The starting design was a minibinder of 67 residues, with two helices lying against a DUF559 domain-containing protein from Dietzia.

Target: MSRTALDLARWQHDPLKATMAIDAVCNITNTPVSEVQTYARTTKGLHDYQRAMGLLEHCDYRAGSPRETWLRLIIEDSPLPMPDLQVEISDSASSHIVTADLAYREEKVALHYDGEHHLDREQRDWDSNVTARLFDEGWLDLRITAGMLRDPQTLLRRIAEMLRRQGRTDV

Starting design: SRESKILDQLEFLIDVLYDRIKELIRRIRDGGSEEDRDDLERALIFYRAVLRLYIRLRRRERRRRRR

A model of the two together, with the target as the first chain:
Amino acid sequence: MSRTALDLARWQHDPLKATMAIDAVCNITNTPVSEVQTYARTTKGLHDYQRAMGLLEHCDYRAGSPRETWLRLIIEDSPLPMPDLQVEISDSASSHIVTADLAYREEKVALHYDGEHHLDREQRDWDSNVTARLFDEGWLDLRITAGMLRDPQTLLRRIAEMLRRQGRTDV
Amino acid sequence: SRESKILDQLEFLIDVLYDRIKELIRRIRDGGSEEDRDDLERALIFYRAVLRLYIRLRRRERRRRRR
């Protein structure tokens, strides 16, 4: 699997799609990106190797979909602080509420991509009951759509506003 | 769900692999390198594997939705 991830990185010239492809293979196979990096050092002669190594620094195998990778990279390429990935959020009784795609733990801001496949399922990970439970624990949540990813400046302003509402002063 | 998210990842990989396979075939027709031929062979093997997994999981999803 590490060779496959490296090949996808080498083959794709669009950095966003390349990062999405690496994250996809690593996520499906439960392969940490560090394992791909270790393998890659044994194959330094491959075409586009240096560019692929640079991309691996921005990969995270915990991204559960290509659009989660996209969201993460939009934030990474901005002045905003980086959130944590795959954050388990519980109430005061230690009862699990939800696992957020991305979250700012200190500010209690949760972000999640709401994809088409999620809307078709009978039980979604993120429903109106989850939002109410998060609110009771002092959390704000943002449901991010495909349209919002195509307008990253507006999305980033919204995230910054939420962080400011939750006490952050440097955004 | 985990299965729904895996389907999203597989759909993306299918698209990326399909585009790359087309490009490799074109490059080989235009006098491609031995690396291009090796890449095509590996891409085809992986493409078939991704397709098989996608079809299998798609069938499982349809059965679960009908229950």

On the binder's first helix, Gln9, Phe12 and Leu13 covered a largely nonpolar target patch including Ala21, Ala24, Val25 and Pro66, while Lys5 formed salt bridges with the target's Glu68 and Asp101. On the second helix, Asp39, Arg42 and Ala43 faced the target's Asp7, Arg10 and Trp11. All structures and binding changes here came from computational prediction, not measurement.

## Round 1: S4N+L17Y+R42Y+A43F

In the starting baseline, Ser4 grazed the target's His117 and His118, while Leu17, Arg42 and Ala43 met its Leu8, Asp7 and Trp11, respectively. Predicted binding was far weaker after their replacement. Asn4 and both tyrosines made new hydrogen bonds, but the binder shifted and its Asp39 lost a salt bridge to the target's Arg10. Three added rings may have crowded this face.

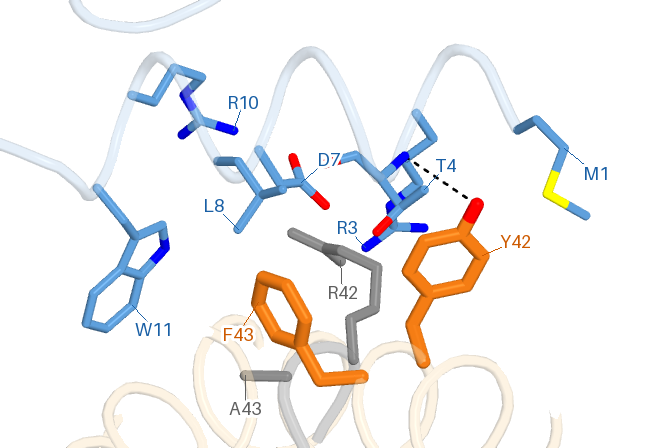
R42Y+A43F near target Thr4, Asp7 and Trp11, with old side chains gray, new ones orange and target residues blue. In every panel, a dashed line is a polar contact in that particular model; the discussion ignores those that don't recur across predictions.

## Round 2: S1T+R20Y+D39E+R65K

Ser1 had skimmed the target's His118, Arg20 and Asp39 touched its Trp11, and Arg65 paired with its Asp120. The set was predicted to be tolerated, and the baseline stayed. In a shifted pose, Glu39 kept the salt bridge to target Arg10, and Tyr20 spread across target Asp7, Leu8 and Trp11. Those contacts perhaps offset the lost Asp120 salt bridge.

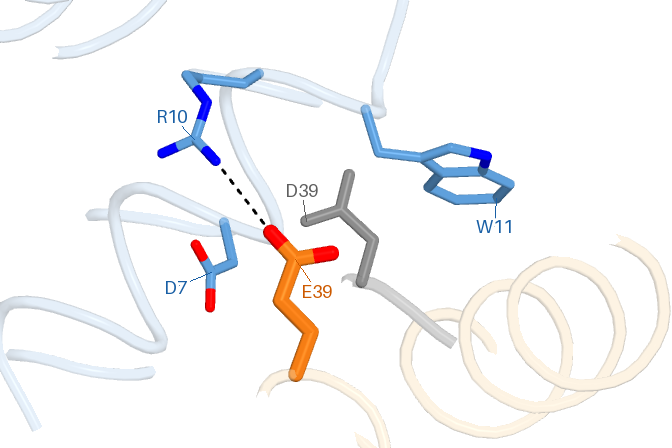
D39E beside target Asp7, Arg10 and Trp11.

## Round 3: R42E

Arg42 paired with the target's Asp7 but also lay near its positively charged Arg3 and Arg10. With glutamate here, predicted binding was stronger, and the variant became the baseline. The binder moved, letting Glu42 hydrogen-bond to the side chain and backbone of target Thr4. These bonds and relief from charge repulsion could both have contributed.

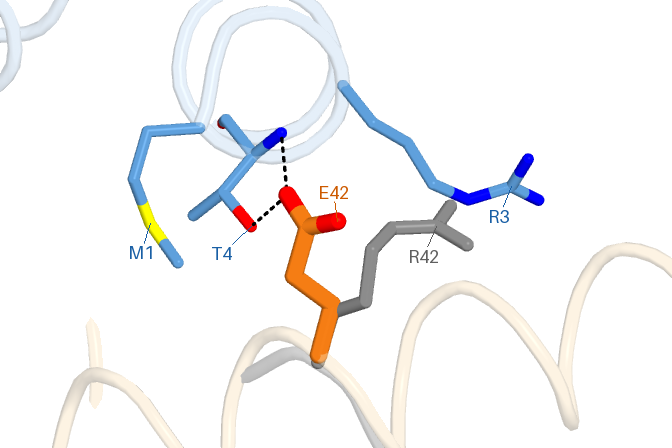
R42E near target Met1, Arg3 and Thr4, with the old binder laid onto the new pose.

## Round 4: F12H

Phe12 rested against the target's Met20, Ala21, Ala24 and Pro66. This lone replacement was predicted to be severely damaging and was discarded. The binder could no longer be placed reliably. Histidine is smaller and more polar than phenylalanine, so it probably suited this greasy patch poorly.

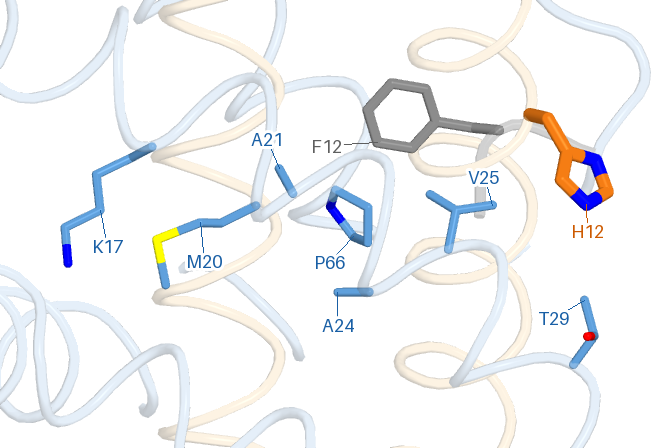
F12H among target Met20, Ala21, Ala24 and Pro66.

## Round 5: D19E+R20A+E42R+R66A

Asp19 brushed the target's Trp11, and Arg20 paired with its Asp7 while lying near its Arg10. Glu42 bonded to target Thr4, and Arg66 had no lasting partner. Predicted binding grew stronger, making this the new baseline. The pose shifted again: Ala20 touched target Trp11, the restored Arg42 paired with Asp7, and the binder's Asp39 regained a hydrogen bond to Trp11. Trimming Arg20 may have eased repulsion, though no replacement was isolated. Glu42 was evidently dispensable in this combination.

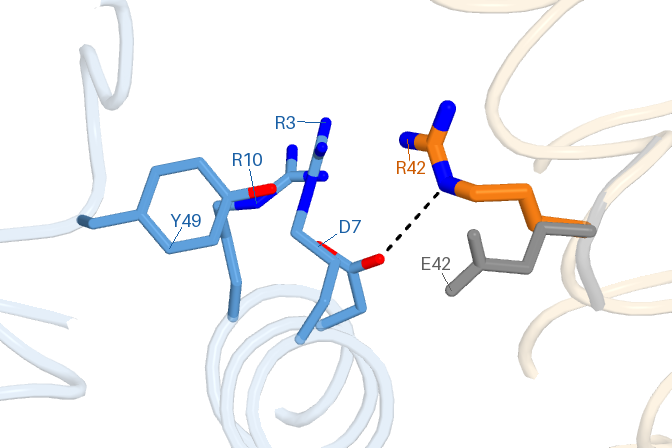
E42R near target Arg3, Asp7 and Arg10, with the old binder laid onto the new pose.

## Round 6: S4E

Ser4 had no regular contact with the target in this baseline. Glutamate was predicted to be harmless but offered no gain, so it was not kept. It too found no partner, which likely explained the indifference.

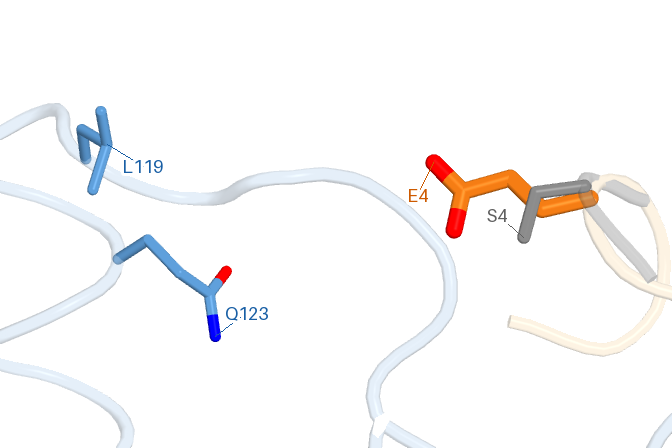
S4E with target Leu119 and Gln123.

## Round 7: R64A

Arg64, near the end of the second helix, held no persistent target contact. Predicted binding was essentially unchanged with alanine, and the baseline stood. Ala64 was equally unengaged, suggesting that the long, charged side chain had added little.

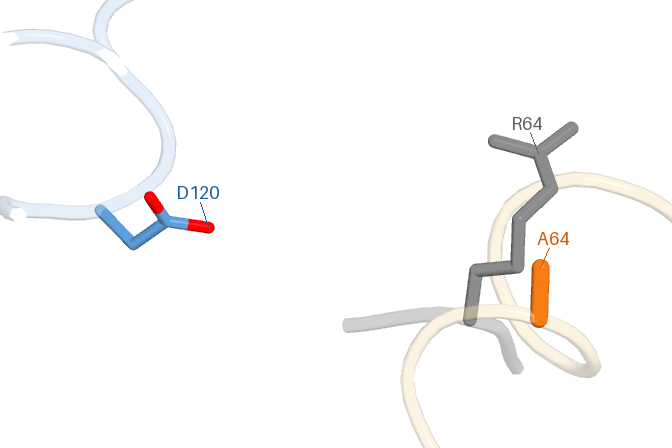
R64A with target Asp120.

## Round 8: F12L+L13F+E35D+R42Y

Phe12 covered the target's Lys17, Met20, Ala21 and Pro66, and Leu13 met its Ala24 and Val25. Glu35 grazed target Arg10 and His47, while Arg42 paired with Asp7. Predicted binding came out weaker, and the set was dropped. Leu12 no longer reached target Lys17, Phe13 extended to target Leu8 and Ile28, and Tyr42 bonded to target Thr4. The binder's Gln9 also lost its backbone bond to target Ala63, finding other partners. Moving bulk from position 12 to 13 may have disturbed the first helix's fit.

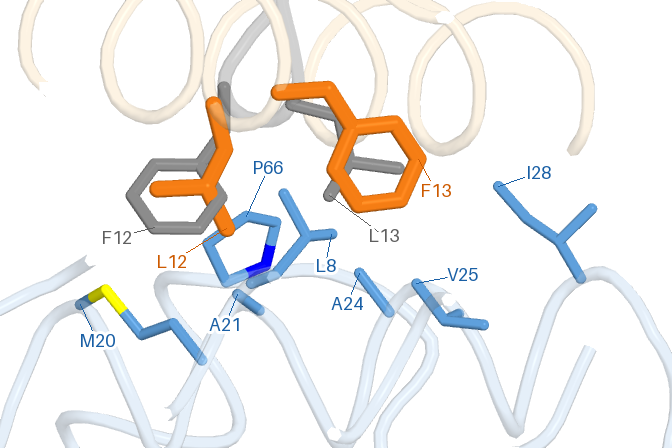
L13F+F12L against target Leu8, Met20, Ala21, Val25 and Pro66.

## Round 9: F12Q+D39E+R42M+E61M

Phe12 occupied the nonpolar patch, Asp39 engaged the target's Arg10 and Trp11, Arg42 paired with its Asp7, and Glu61 was free. Together, the replacements were predicted to be very harmful and were rejected. No dependable binding arrangement emerged. Polar Gln12 was the likeliest culprit, given the histidine result and the earlier tolerance of a set containing Glu39.

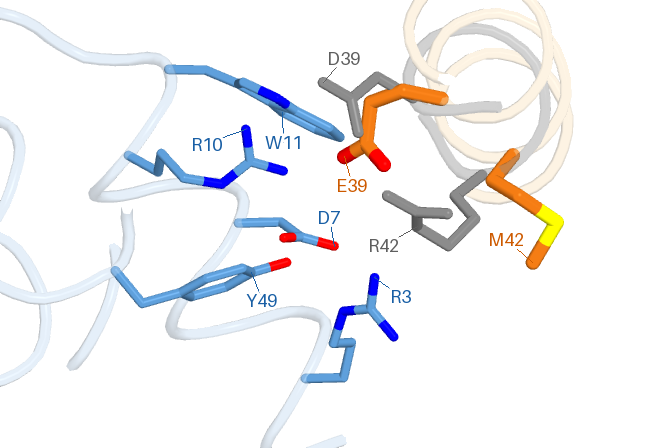
R42M+D39E near target Asp7, Arg10 and Trp11, with the variant laid onto the earlier design's pose.

## Round 10: R2G+D8G+E11D+F12Y

Arg2 hydrogen-bonded to the target's Asn27, Asp8 lay near its similarly charged Glu116, Glu11 had no partner, and Phe12 sat in its usual patch. Predicted binding was much weaker, leaving the baseline in place. Tyr12 kept most of the ring's contacts and bonded to the backbone of target Lys17, but the Asn27 bond vanished. Glycine and aspartate also favor helices poorly, so the damage need not have come from tyrosine.

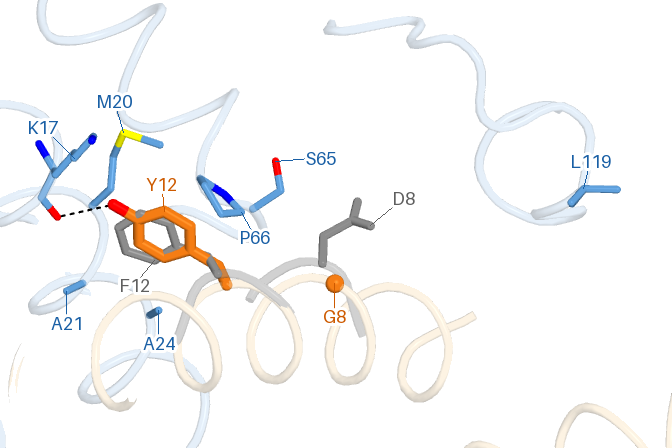
F12Y+D8G near target Lys17, Met20, Ala21 and Pro66.

## Round 11: D8N+E11D+L13Y+E35P

Leu13 nestled against the target's Ala24 and Val25. Asp8 was near target Glu116, Glu11 was unpaired, and Glu35 only skimmed target Arg10 and His47. This combination was predicted to be highly damaging and went no further. The binder's placement became uncertain, leaving no contacts to interpret. Tyrosine may have been too large and polar for the site, or proline may have distorted the second helix.

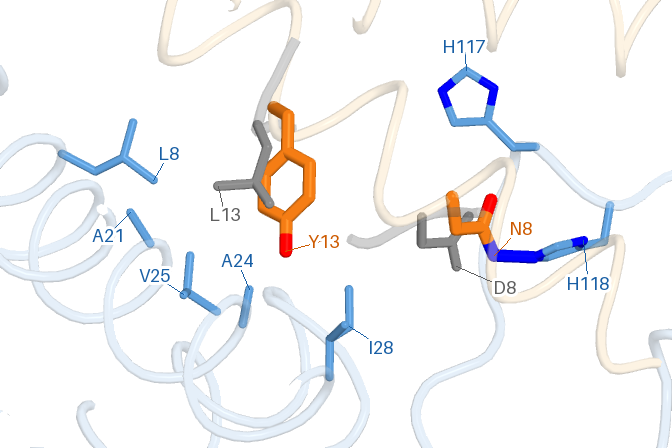
L13Y+D8N with target Ala24, Val25, Ile28 and His117.

## Round 12: R67Q

Arg67, the binder's terminal residue, did not consistently reach the target. Glutamine left predicted binding about level and was not adopted. It also stayed clear of the target, so charge here probably mattered little.

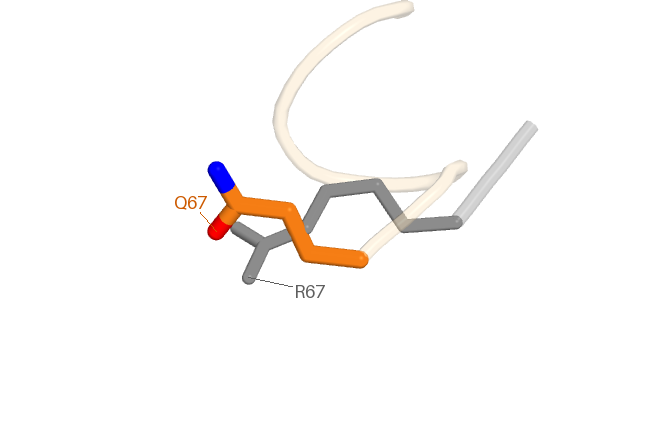
R67Q, with no target residue close enough to be drawn.

## Round 13: A20L

Ala20 touched the target's Trp11. Leucine was predicted to be tolerated, and the baseline kept alanine. Leu20 met both Trp11 and Gln12 of the target, while the binder's Leu17 lost contact with target Leu8. The site seemed to have room for a larger side chain without rewarding it.

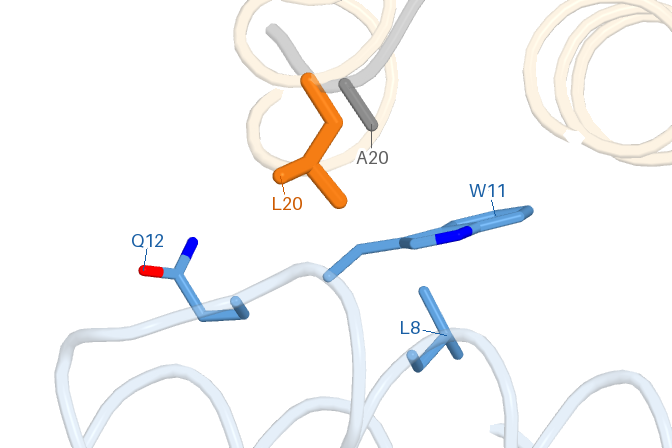
A20L beside target Leu8, Trp11 and Gln12.

## Round 14: R42S

Arg42 again sat between attraction to the target's Asp7 and repulsion from its Arg3 and Arg10. With serine, predicted binding hardly moved, and the baseline remained. Ser42 only brushed target Trp11. Losing the attraction and repulsion together may have roughly canceled out.

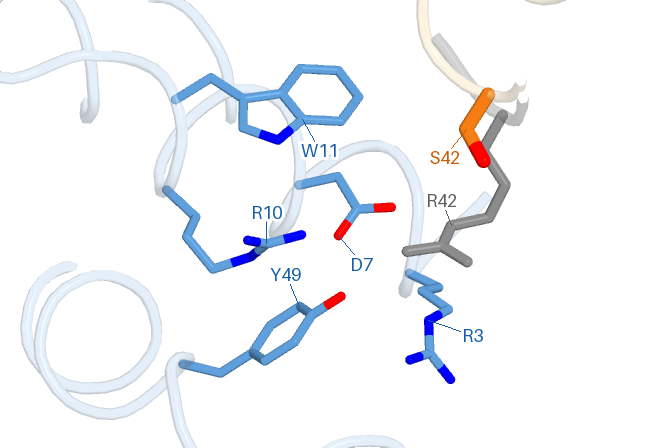
R42S near target Arg3, Asp7, Arg10 and Trp11.

## Round 15: D8S+L24F+R42Q+F46L

Asp8 lay near the target's Glu116, Leu24 grazed its Trp11, and Arg42 paired with its Asp7. Phe46 spanned target Met1, Thr4, Leu8 and Val25. The set was predicted to be harmless overall and did not displace the baseline. Phe24, Gln42 and Leu46 all gathered against target Trp11, perhaps compensating for the reduced reach at position 46 and the lost salt bridges of binder residues 5 and 42.

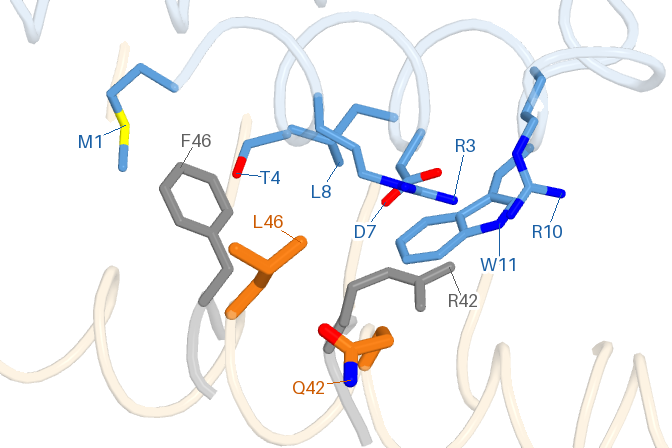
F46L+R42Q near target Thr4, Asp7, Leu8 and Trp11.

## Round 16: Q9N+E11D+F12W+F46H

Gln9 fitted between the target's Ala24, Ile28 and the Gly64–Pro66 stretch, bonding to the backbone of its Ala63. Glu11 was free, while Phe12 and Phe46 covered their largely nonpolar sites. Predicted binding was substantially weaker, and the variant was set aside. Asn9 bonded to target Gly64 instead but lost Ser65 and Pro66, and Trp12 retained only target Met20 and Pro66. His46 bonded to target Thr4 and Asp7 but left Leu8 and Val25. The new polar bonds apparently could not make up for the lost packing.

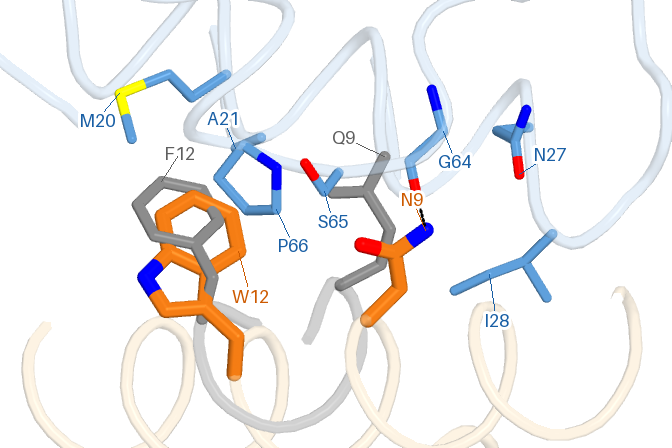
Q9N+F12W near target Met20, Ile28, Gly64 and Pro66.

## What the predictions favored

The best design came from round 5, with a confidently modelled interface and stronger predicted binding than the start. Because position 42 had returned to arginine, its net changes were D19E+R20A+R66A.

Final design: SRESKILDQLEFLIDVLYEAIKELIRRIRDGGSEEDRDDLERALIFYRAVLRLYIRLRRRERRRRAR

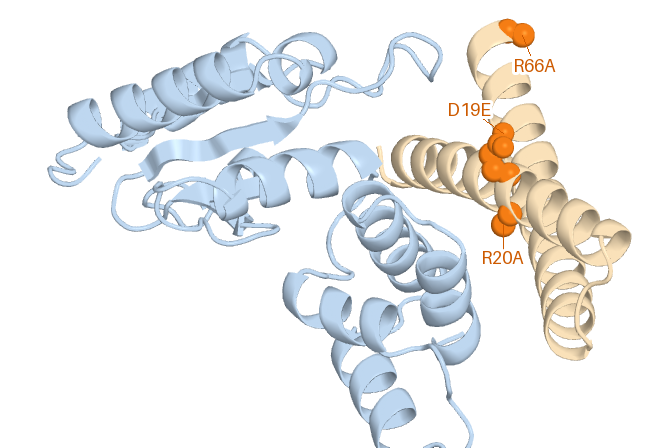
The whole final complex, with the target pale blue, the binder pale orange and side chains that differ from the start as orange spheres.

The predictions most clearly favored phenylalanine at binder position 12, against the target's Met20, Ala21 and Pro66. Every variant that replaced it had weaker predicted binding, although only histidine was tested alone. Less direct evidence supported keeping Gln9, long enough to span its site and reach the target backbone, and the medium-sized, nonpolar Leu13. The best design also retained Lys5 opposite the target's Glu68 and Asp101.

Around the target's Trp11, the predictions were compatible with an acid at binder position 39 to pair with target Arg10, alanine or leucine at 20, and a nonpolar residue at 46. Position 42 accepted arginine, glutamate, serine or glutamine, depending on the background, whereas both sets containing tyrosine there fared worse. Single replacements at positions 4, 64 and 67 made little difference.

The predictions argued against polar residues at position 12 and, more tentatively, against added bulk at 13 or 43, glycine or proline within the helices, and trading nonpolar packing for extra hydrogen bonds.